Designing a nanobody against a Sphingomonas response regulator

The target is a response regulator receiver domain-containing protein from Sphingomonas.

Target sequence: MADTAAFILLVEDDPDISAITTIALHLDPGFTVTSMRTATDALQHLRLCPRPDLILVDNNLPDMEGVSLVNAIAALLEEPPPIAFITAAHRAADRQRFEAAGAAGVIAKPFDPIGLAAEVRALLSRAGAVHADRSTR

Starting nanobody, numbered sequentially along the chain: QVQLVESGGGLVQPGGSLRLSCAASRSLSSFYIVGWYRQAPGKERESVASHLSDGSTIYADSVKGRFTISRDNAKNTVYLQMNSLKPEDTAVYYCTTREGFYGGRSWGQGTQVTVSS

This is the structural model for those sequences.
Amino acid sequence: MADTAAFILLVEDDPDISAITTIALHLDPGFTVTSMRTATDALQHLRLCPRPDLILVDNNLPDMEGVSLVNAIAALLEEPPPIAFITAAHRAADRQRFEAAGAAGVIAKPFDPIGLAAEVRALLSRAGAVHADRSTR
Amino acid sequence: QVQLVESGGGLVQPGGSLRLSCAASRSLSSFYIVGWYRQAPGKERESVASHLSDGSTIYADSVKGRFTISRDNAKNTVYLQMNSLKPEDTAVYYCTTREGFYGGRSWGQGTQVTVSS
Repeated sequence: MADTAAFILLVEDDPDISAITTIALHLDPGFTVTSMRTATDALQHLRLCPRPDLILVDNNLPDMEGVSLVNAIAALLEEPPPIAFITAAHRAADRQRFEAAGAAGVIAKPFDPIGLAAEVRALLSRAGAVHADRSTR
Repeated sequence: QVQLVESGGGLVQPGGSLRLSCAASRSLSSFYIVGWYRQAPGKERESVASHLSDGSTIYADSVKGRFTISRDNAKNTVYLQMNSLKPEDTAVYYCTTREGFYGGRSWGQGTQVTVSS
């Protein structure tokens, strides 16, 4: 499981948080992490580069809310990858907002740096099963 | 399933304008996204403009300021106004809809736009 290659796009504007998150994800040697600091840069990356297996989005980005970025990705890509929020938002209403926007999961900040990679791998497994089931209907 | 019928394509000189129309067989309010993709010869199909259910619009960088997406709910029709057309805009333009984030897209048959002197 840890050896399966997966490409993760991280959208996080704080360079220290981005670095810590990337280090935590790289505890799984199958993960390749690319990070972008703005929604605009993430969208440009998605236009020009192969589709990642998962997108991790902070809701607080300098140029738009993360929920707005999720909508933009759905407009841009014919088959968007699973998208999860990684966020400090603690209220039940915030989690409901993210789920209503189509999020495959929500990861709370602060996260356990030892456990993050396993949590993301589990999320990928759940999202893959849901996607495959839809395709065979 | 939804049926999408595009019209309004044609041959136009550089700098000219065209308005594409897409008639949908169901209410436009039932879609999360309605929009336009295009495919130039030998290239992958790309997003051009999208109108989301919350009223917001999203454009490819190459068309911002020149193209405008709009909708007429009474006619179940979405439009793409294309101004200041360039030869690079030459493509088959497809109307497309998405019912939900994980839902598949529906596609029209496409309408040819050719920008040439």

All structures and effects on binding described here are computed, and none has been tested by experiment.

Problem: The starting design is the first parent, meaning the best design so far. In CDR1, its Y32 hydrogen-bonds to target N71 and rests on A74. In CDR2, L52 lies against N71, while G103 in CDR3 has no steady contact. How does a mutant with Y32->R, L52->F and G103->S compare?

Solution: It ranks worse, and the parent stays. The mutant cannot be placed reliably on the target, and with all three substitutions made together, none can be singled out.

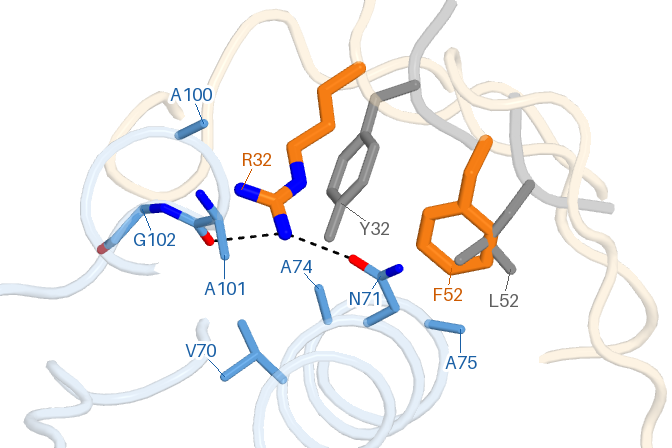
Y32->R and L52->F near target N71, A74 and A75, with old side chains gray, new ones orange and target residues blue. These views use one predicted model apiece and draw its polar contacts as dashes; the text goes by what most predictions agree on, which may be fewer bonds.

Problem: Binder I33 in CDR1 sits against target A74 and A75. In CDR3, Y102 and R105 hydrogen-bond to the backbones of target G102 and A74, respectively. What follows from I33->Q, Y102->L and R105->I?

Solution: A predicted gain makes this mutant the parent. Q33 hydrogen-bonds to the A74 backbone, I105 leans on E78, and L102 rests on P82 while making a backbone hydrogen bond to target R134. Elsewhere, binder D54 gains a hydrogen bond to N71, and binder S47 loses its packing on L76. The new mix of polar and nonpolar groups may fit better, but the credit belongs to the set.

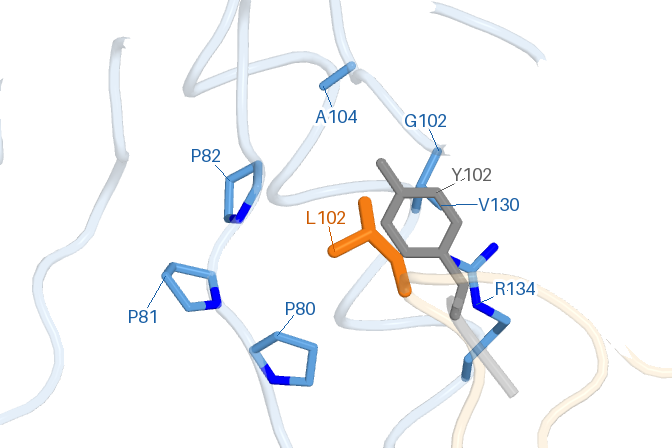
Y102->L beside target P82, G102 and R134.

Problem: Binder I58 in CDR2 covers N71, A72 and A75 on a target helix. What does I58->L do?

Solution: The mutant is expected to be a much weaker binder and is discarded. No dependable binding mode emerges. Leucine matches isoleucine in size but branches farther from the backbone, so shape probably matters against these small alanines.

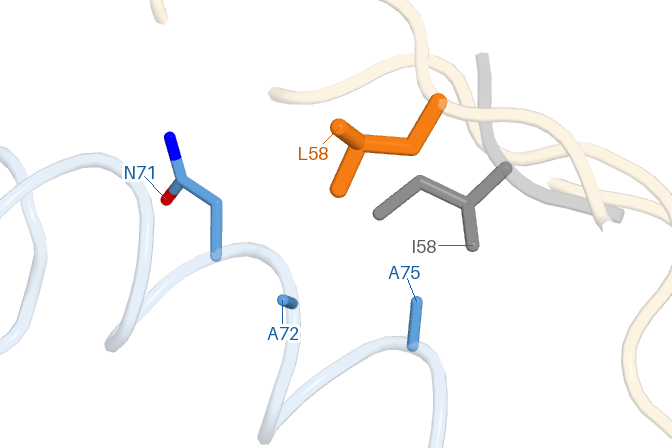
I58->L facing target N71, A72 and A75.

Problem: Binder L102 touches P82 in a target loop and has its backbone hydrogen bond to R134. How does L102->F fare?

Solution: It ranks far worse, so leucine stays. The modeled complex becomes uncertain. A rigid ring may fit less well beside P82, although the starting design accommodates tyrosine here, so ring size is an incomplete explanation.

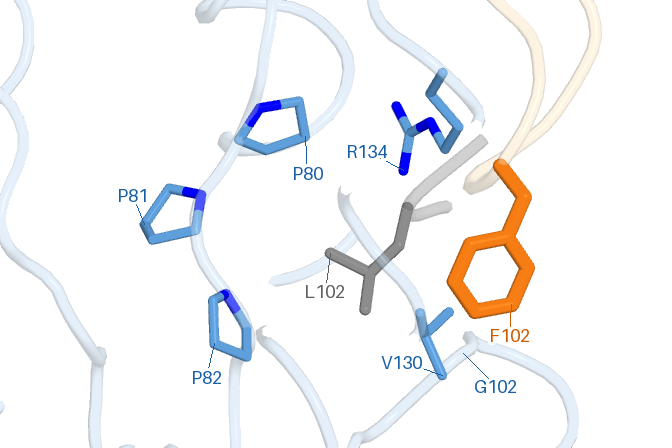
L102->F near target P80, P82 and R134.

Problem: In CDR3, binder R98 hydrogen-bonds to the backbones of target A74, L77 and E78 and lies along P80. What is the effect of R98->M?

Solution: The predicted loss is large, and R98 is retained. The mutant finds no convincing position on the target. Methionine can imitate arginine's nonpolar stem, but it lacks the guanidinium group that donates hydrogen bonds to backbone carbonyls, which probably anchors this loop.

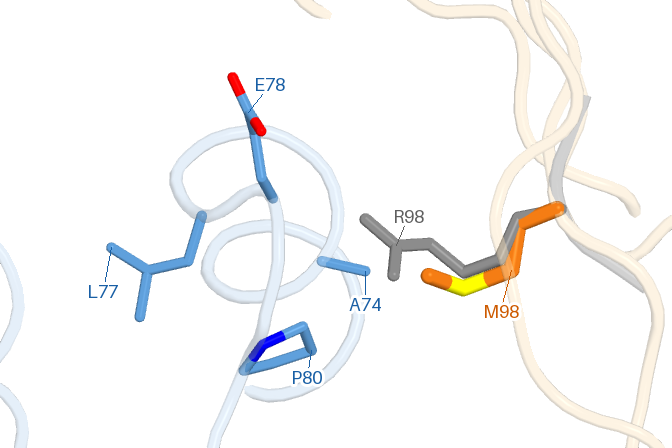
R98->M overlaid on the parent's pose, with target A74, L77, E78 and P80.

Problem: Binder L52 rests against target N71. Does L52->Q help or hurt?

Solution: It is expected to hurt badly and is not kept. The model cannot settle on an arrangement for the complex. Although an amide could in principle pair with asparagine, this position may need nonpolar surface against the helix.

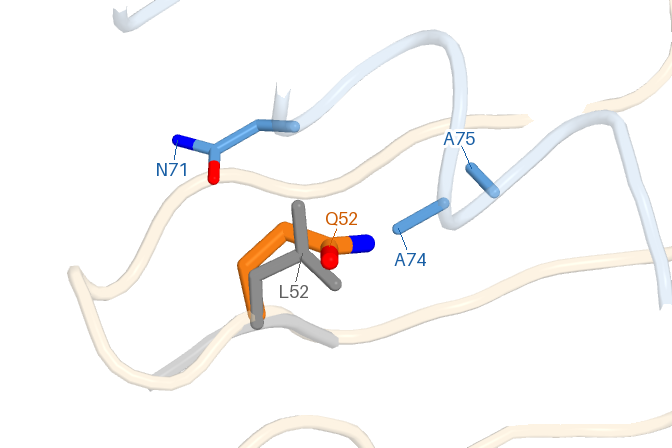
L52->Q overlaid on the parent's pose, with target N71, A74 and A75.

Problem: Binder Y32 still hydrogen-bonds to target N71 and contacts A74. What happens with Y32->F?

Solution: This substitution is predicted to be strongly deleterious, leaving the parent unchanged. The binder's placement is no longer trustworthy. Only the hydroxyl has been removed, which points to the hydrogen bond with N71 as an important part of tyrosine's role.

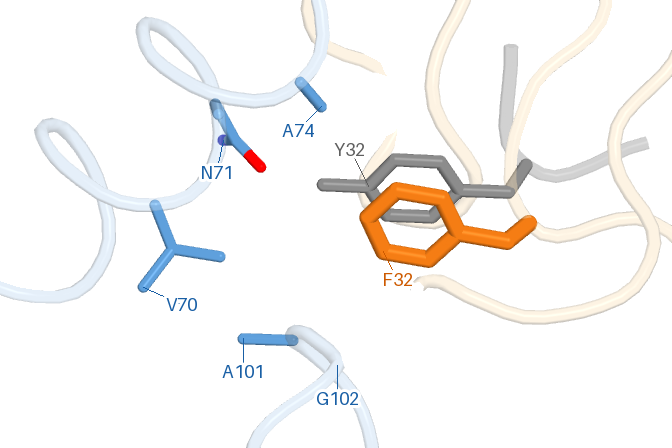
Y32->F beside target N71 and A74.

Problem: Binder F101 in CDR3 nestles among target V70, A74, P80, I83 and G102. Where does F101->Y rank?

Solution: It ranks better and becomes the parent. Y101 keeps the ring's contacts and adds a hydrogen bond to the backbone of target P81. The likely lesson is that a mostly nonpolar pocket can reward a hydroxyl when a backbone partner lies within reach.

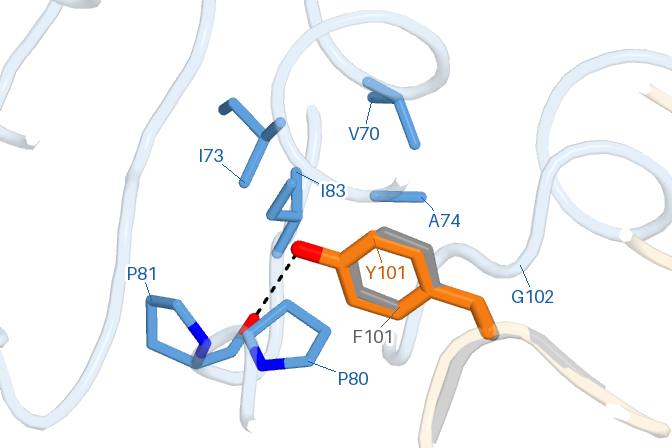
F101->Y among target V70, A74, P80, P81 and I83.

Problem: Binder L52 continues to touch just N71 on the target helix. What does L52->F do on its own?

Solution: The mutant is expected to be a stronger binder, and F52 is carried forward. The ring spreads over N71, A74 and A75, and binder Q33 now packs against A74 as well. A broad nonpolar face probably covers the alanines better than leucine does. The same substitution appears in the first mutant, which shows how little a combined result says about each member.

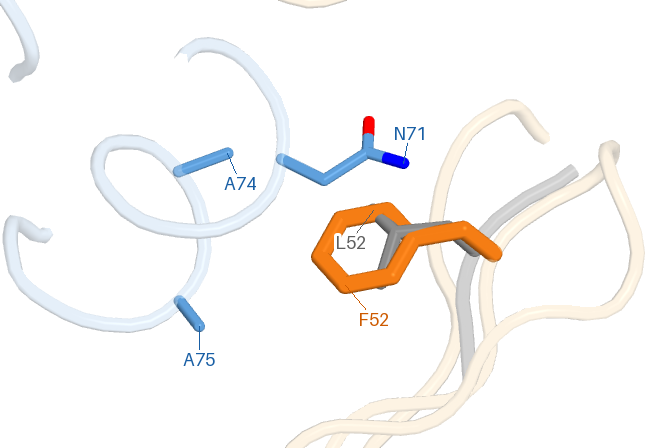
L52->F against target N71, A74 and A75.

Problem: Binder F52 covers target N71, A74 and A75, its CDR2 neighbor D54 hydrogen-bonds to N71, and L102 contacts P82. How do F52->Y, D54->Y and L102->Y perform together?

Solution: The result is a large predicted loss, and all three are dropped. No well-defined complex forms in the model. Crowding, or the loss of aspartate's bond to N71, could contribute, but the causes cannot be separated.

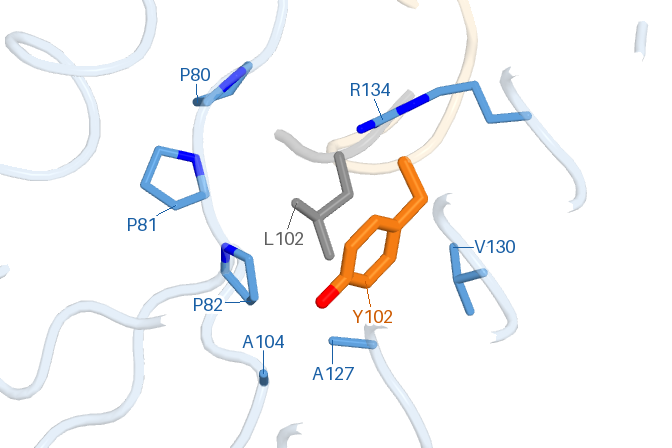
L102->Y overlaid on the parent's pose, near target P80, P82 and R134.

Problem: The parent's Y32 hydrogen-bonds to target N71 and lies on A74. What comes of Y32->R alone?

Solution: It is predicted to be about neutral, so tyrosine stays. R32 keeps a hydrogen bond to N71 and trades the A74 packing for a bond to the backbone of target A101. Together with the phenylalanine result, this suggests that a polar group reaching N71 matters more than an aromatic ring.

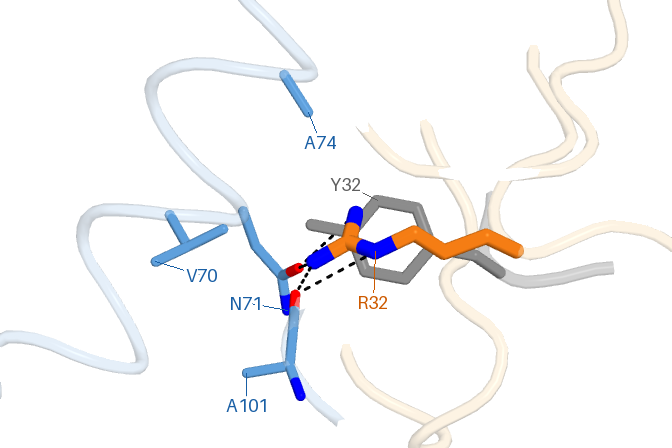
Y32->R with target N71, A74 and A101.

Problem: Binder F52 spans target N71, A74 and A75. How does F52->H compare?

Solution: Histidine ranks worse and is not adopted. H52 still touches N71 but no longer covers either alanine. Its smaller, more polar ring seems a poorer match for their methyl groups, in keeping with the result for glutamine.

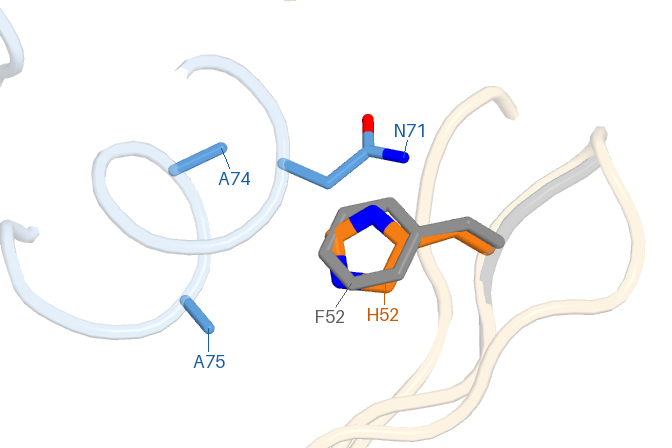
F52->H beside target N71, A74 and A75.

Problem: Binder S50 in CDR2 only grazes target A75, and binder G103 has no stable partner. R98 bonds to the A74, L77 and E78 backbones and lies on P80. What do S50->Y, R98->V and G103->D produce?

Solution: This mutant is expected to bind far more weakly and is set aside. Its position on the target is unresolved. Losing arginine's hydrogen bonds is a plausible cause, given the methionine result, though the other substitutions may also contribute.

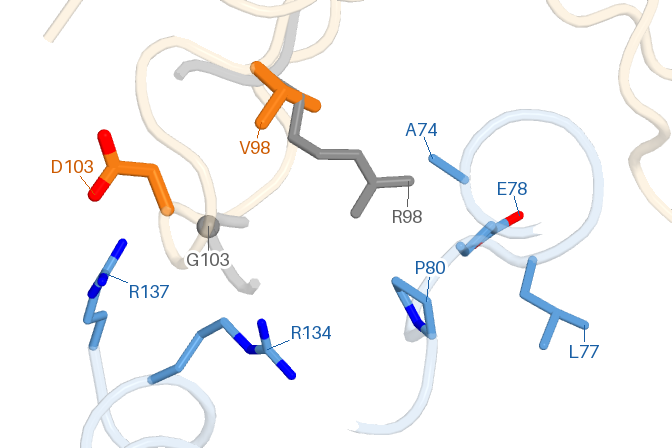
R98->V and G103->D overlaid on the parent's pose, with target A74, L77, E78, P80 and R134.

Problem: Binder F52 lies over target N71, A74 and A75. Y101 sits among V70, A74, P80 and I83 and bonds to the P81 backbone, while binder G104 in CDR3 makes no lasting contact. What is the outcome of F52->M, Y101->N and G104->A?

Solution: The combination is predicted to be highly deleterious, and the parent stands. The model offers no credible docking. Removing both rings may leave nonpolar target surface uncovered, and alanine may restrict the loop, but no single cause is isolated.

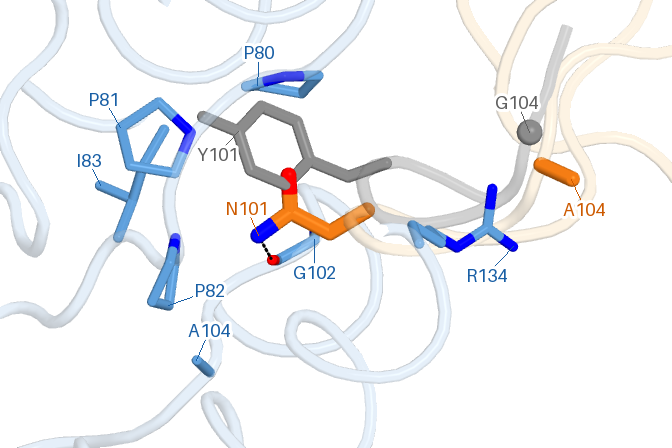
Y101->N and G104->A near target P80, P81, P82 and I83.

Problem: Binder R98 links the backbones of target A74, L77 and E78 while resting on P80. What does R98->G do?

Solution: It is expected to hurt severely, so arginine remains. The binding geometry cannot be established. Glycine supplies neither a side chain for packing nor the guanidinium group. Every replacement tried here lacks that group, which supports its role as an anchor.

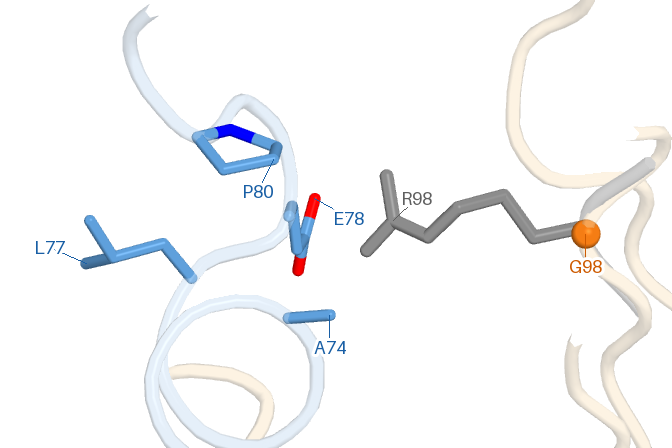
R98->G overlaid on the parent's pose, with target A74, L77, E78 and P80.

Problem: Binder Y32 has its hydrogen bond to target N71 and its contact with A74. How does Y32->V fare?

Solution: Valine ranks far worse and is rejected. V32 merely brushes target A100, A101 and G102. Binder S47 also loses its hydrogen bond to the A75 backbone, and Y101 loses contact with I83. A short nonpolar side chain cannot bond to N71, and its effects appear to spread across the interface.

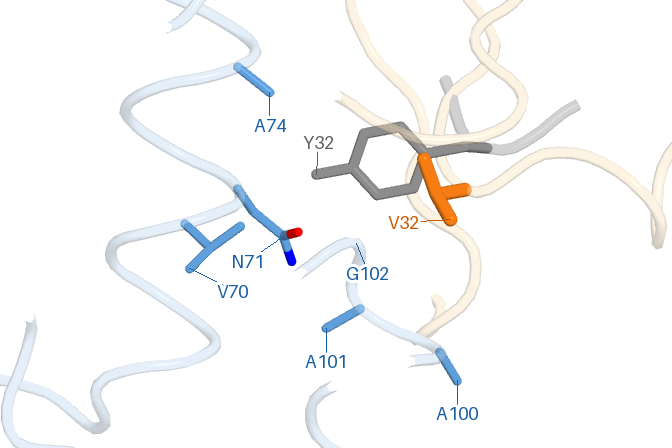
Y32->V near target N71, A74, A100 and A101.

The best design overall carries I33->Q, L52->F, F101->Y, Y102->L and R105->I. It ranks far better than the start, and its interface is modeled with confidence.

Final sequence: QVQLVESGGGLVQPGGSLRLSCAASRSLSSFYQVGWYRQAPGKERESVASHFSDGSTIYADSVKGRFTISRDNAKNTVYLQMNSLKPEDTAVYYCTTREGYLGGISWGQGTQVTVSS

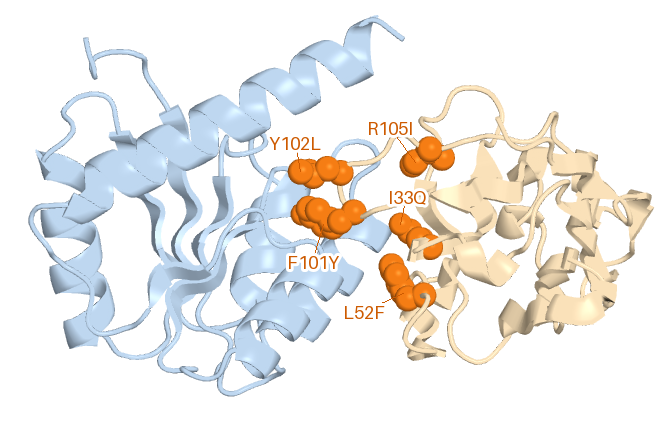
The final complex, with the target pale blue, the binder pale orange and side chains that differ from the start as orange spheres.

The predictions favor a binder that grips the target's helix from V70 to A75 and the following loop, combining close nonpolar packing with hydrogen bonds, many of them to backbone. Binder position 98 calls for arginine, which ties together A74, L77 and E78. Position 101 favors tyrosine, with its ring in the pocket of V70, A74, P80 and I83 and its hydroxyl within reach of P81. Position 32 needs a long side chain that can hydrogen-bond to N71, either tyrosine or arginine. Phenylalanine at 52 and isoleucine at 58 suit the alanine-rich helix face, and leucine at 102 suits P82.

Other modeled contacts are not tested individually. Binder Q33 and S47 bond to the helix backbone, and D54 and S56 bond to N71. Target E78 forms a salt bridge with framework R45 and is flanked by binder Y37, I105 and W107.

The predictions argue against replacing R98, placing a purely nonpolar residue at 32, or putting glutamine or histidine at 52. They also disfavor leucine at 58 and phenylalanine at 102, where even conservative-looking substitutions bring large predicted losses.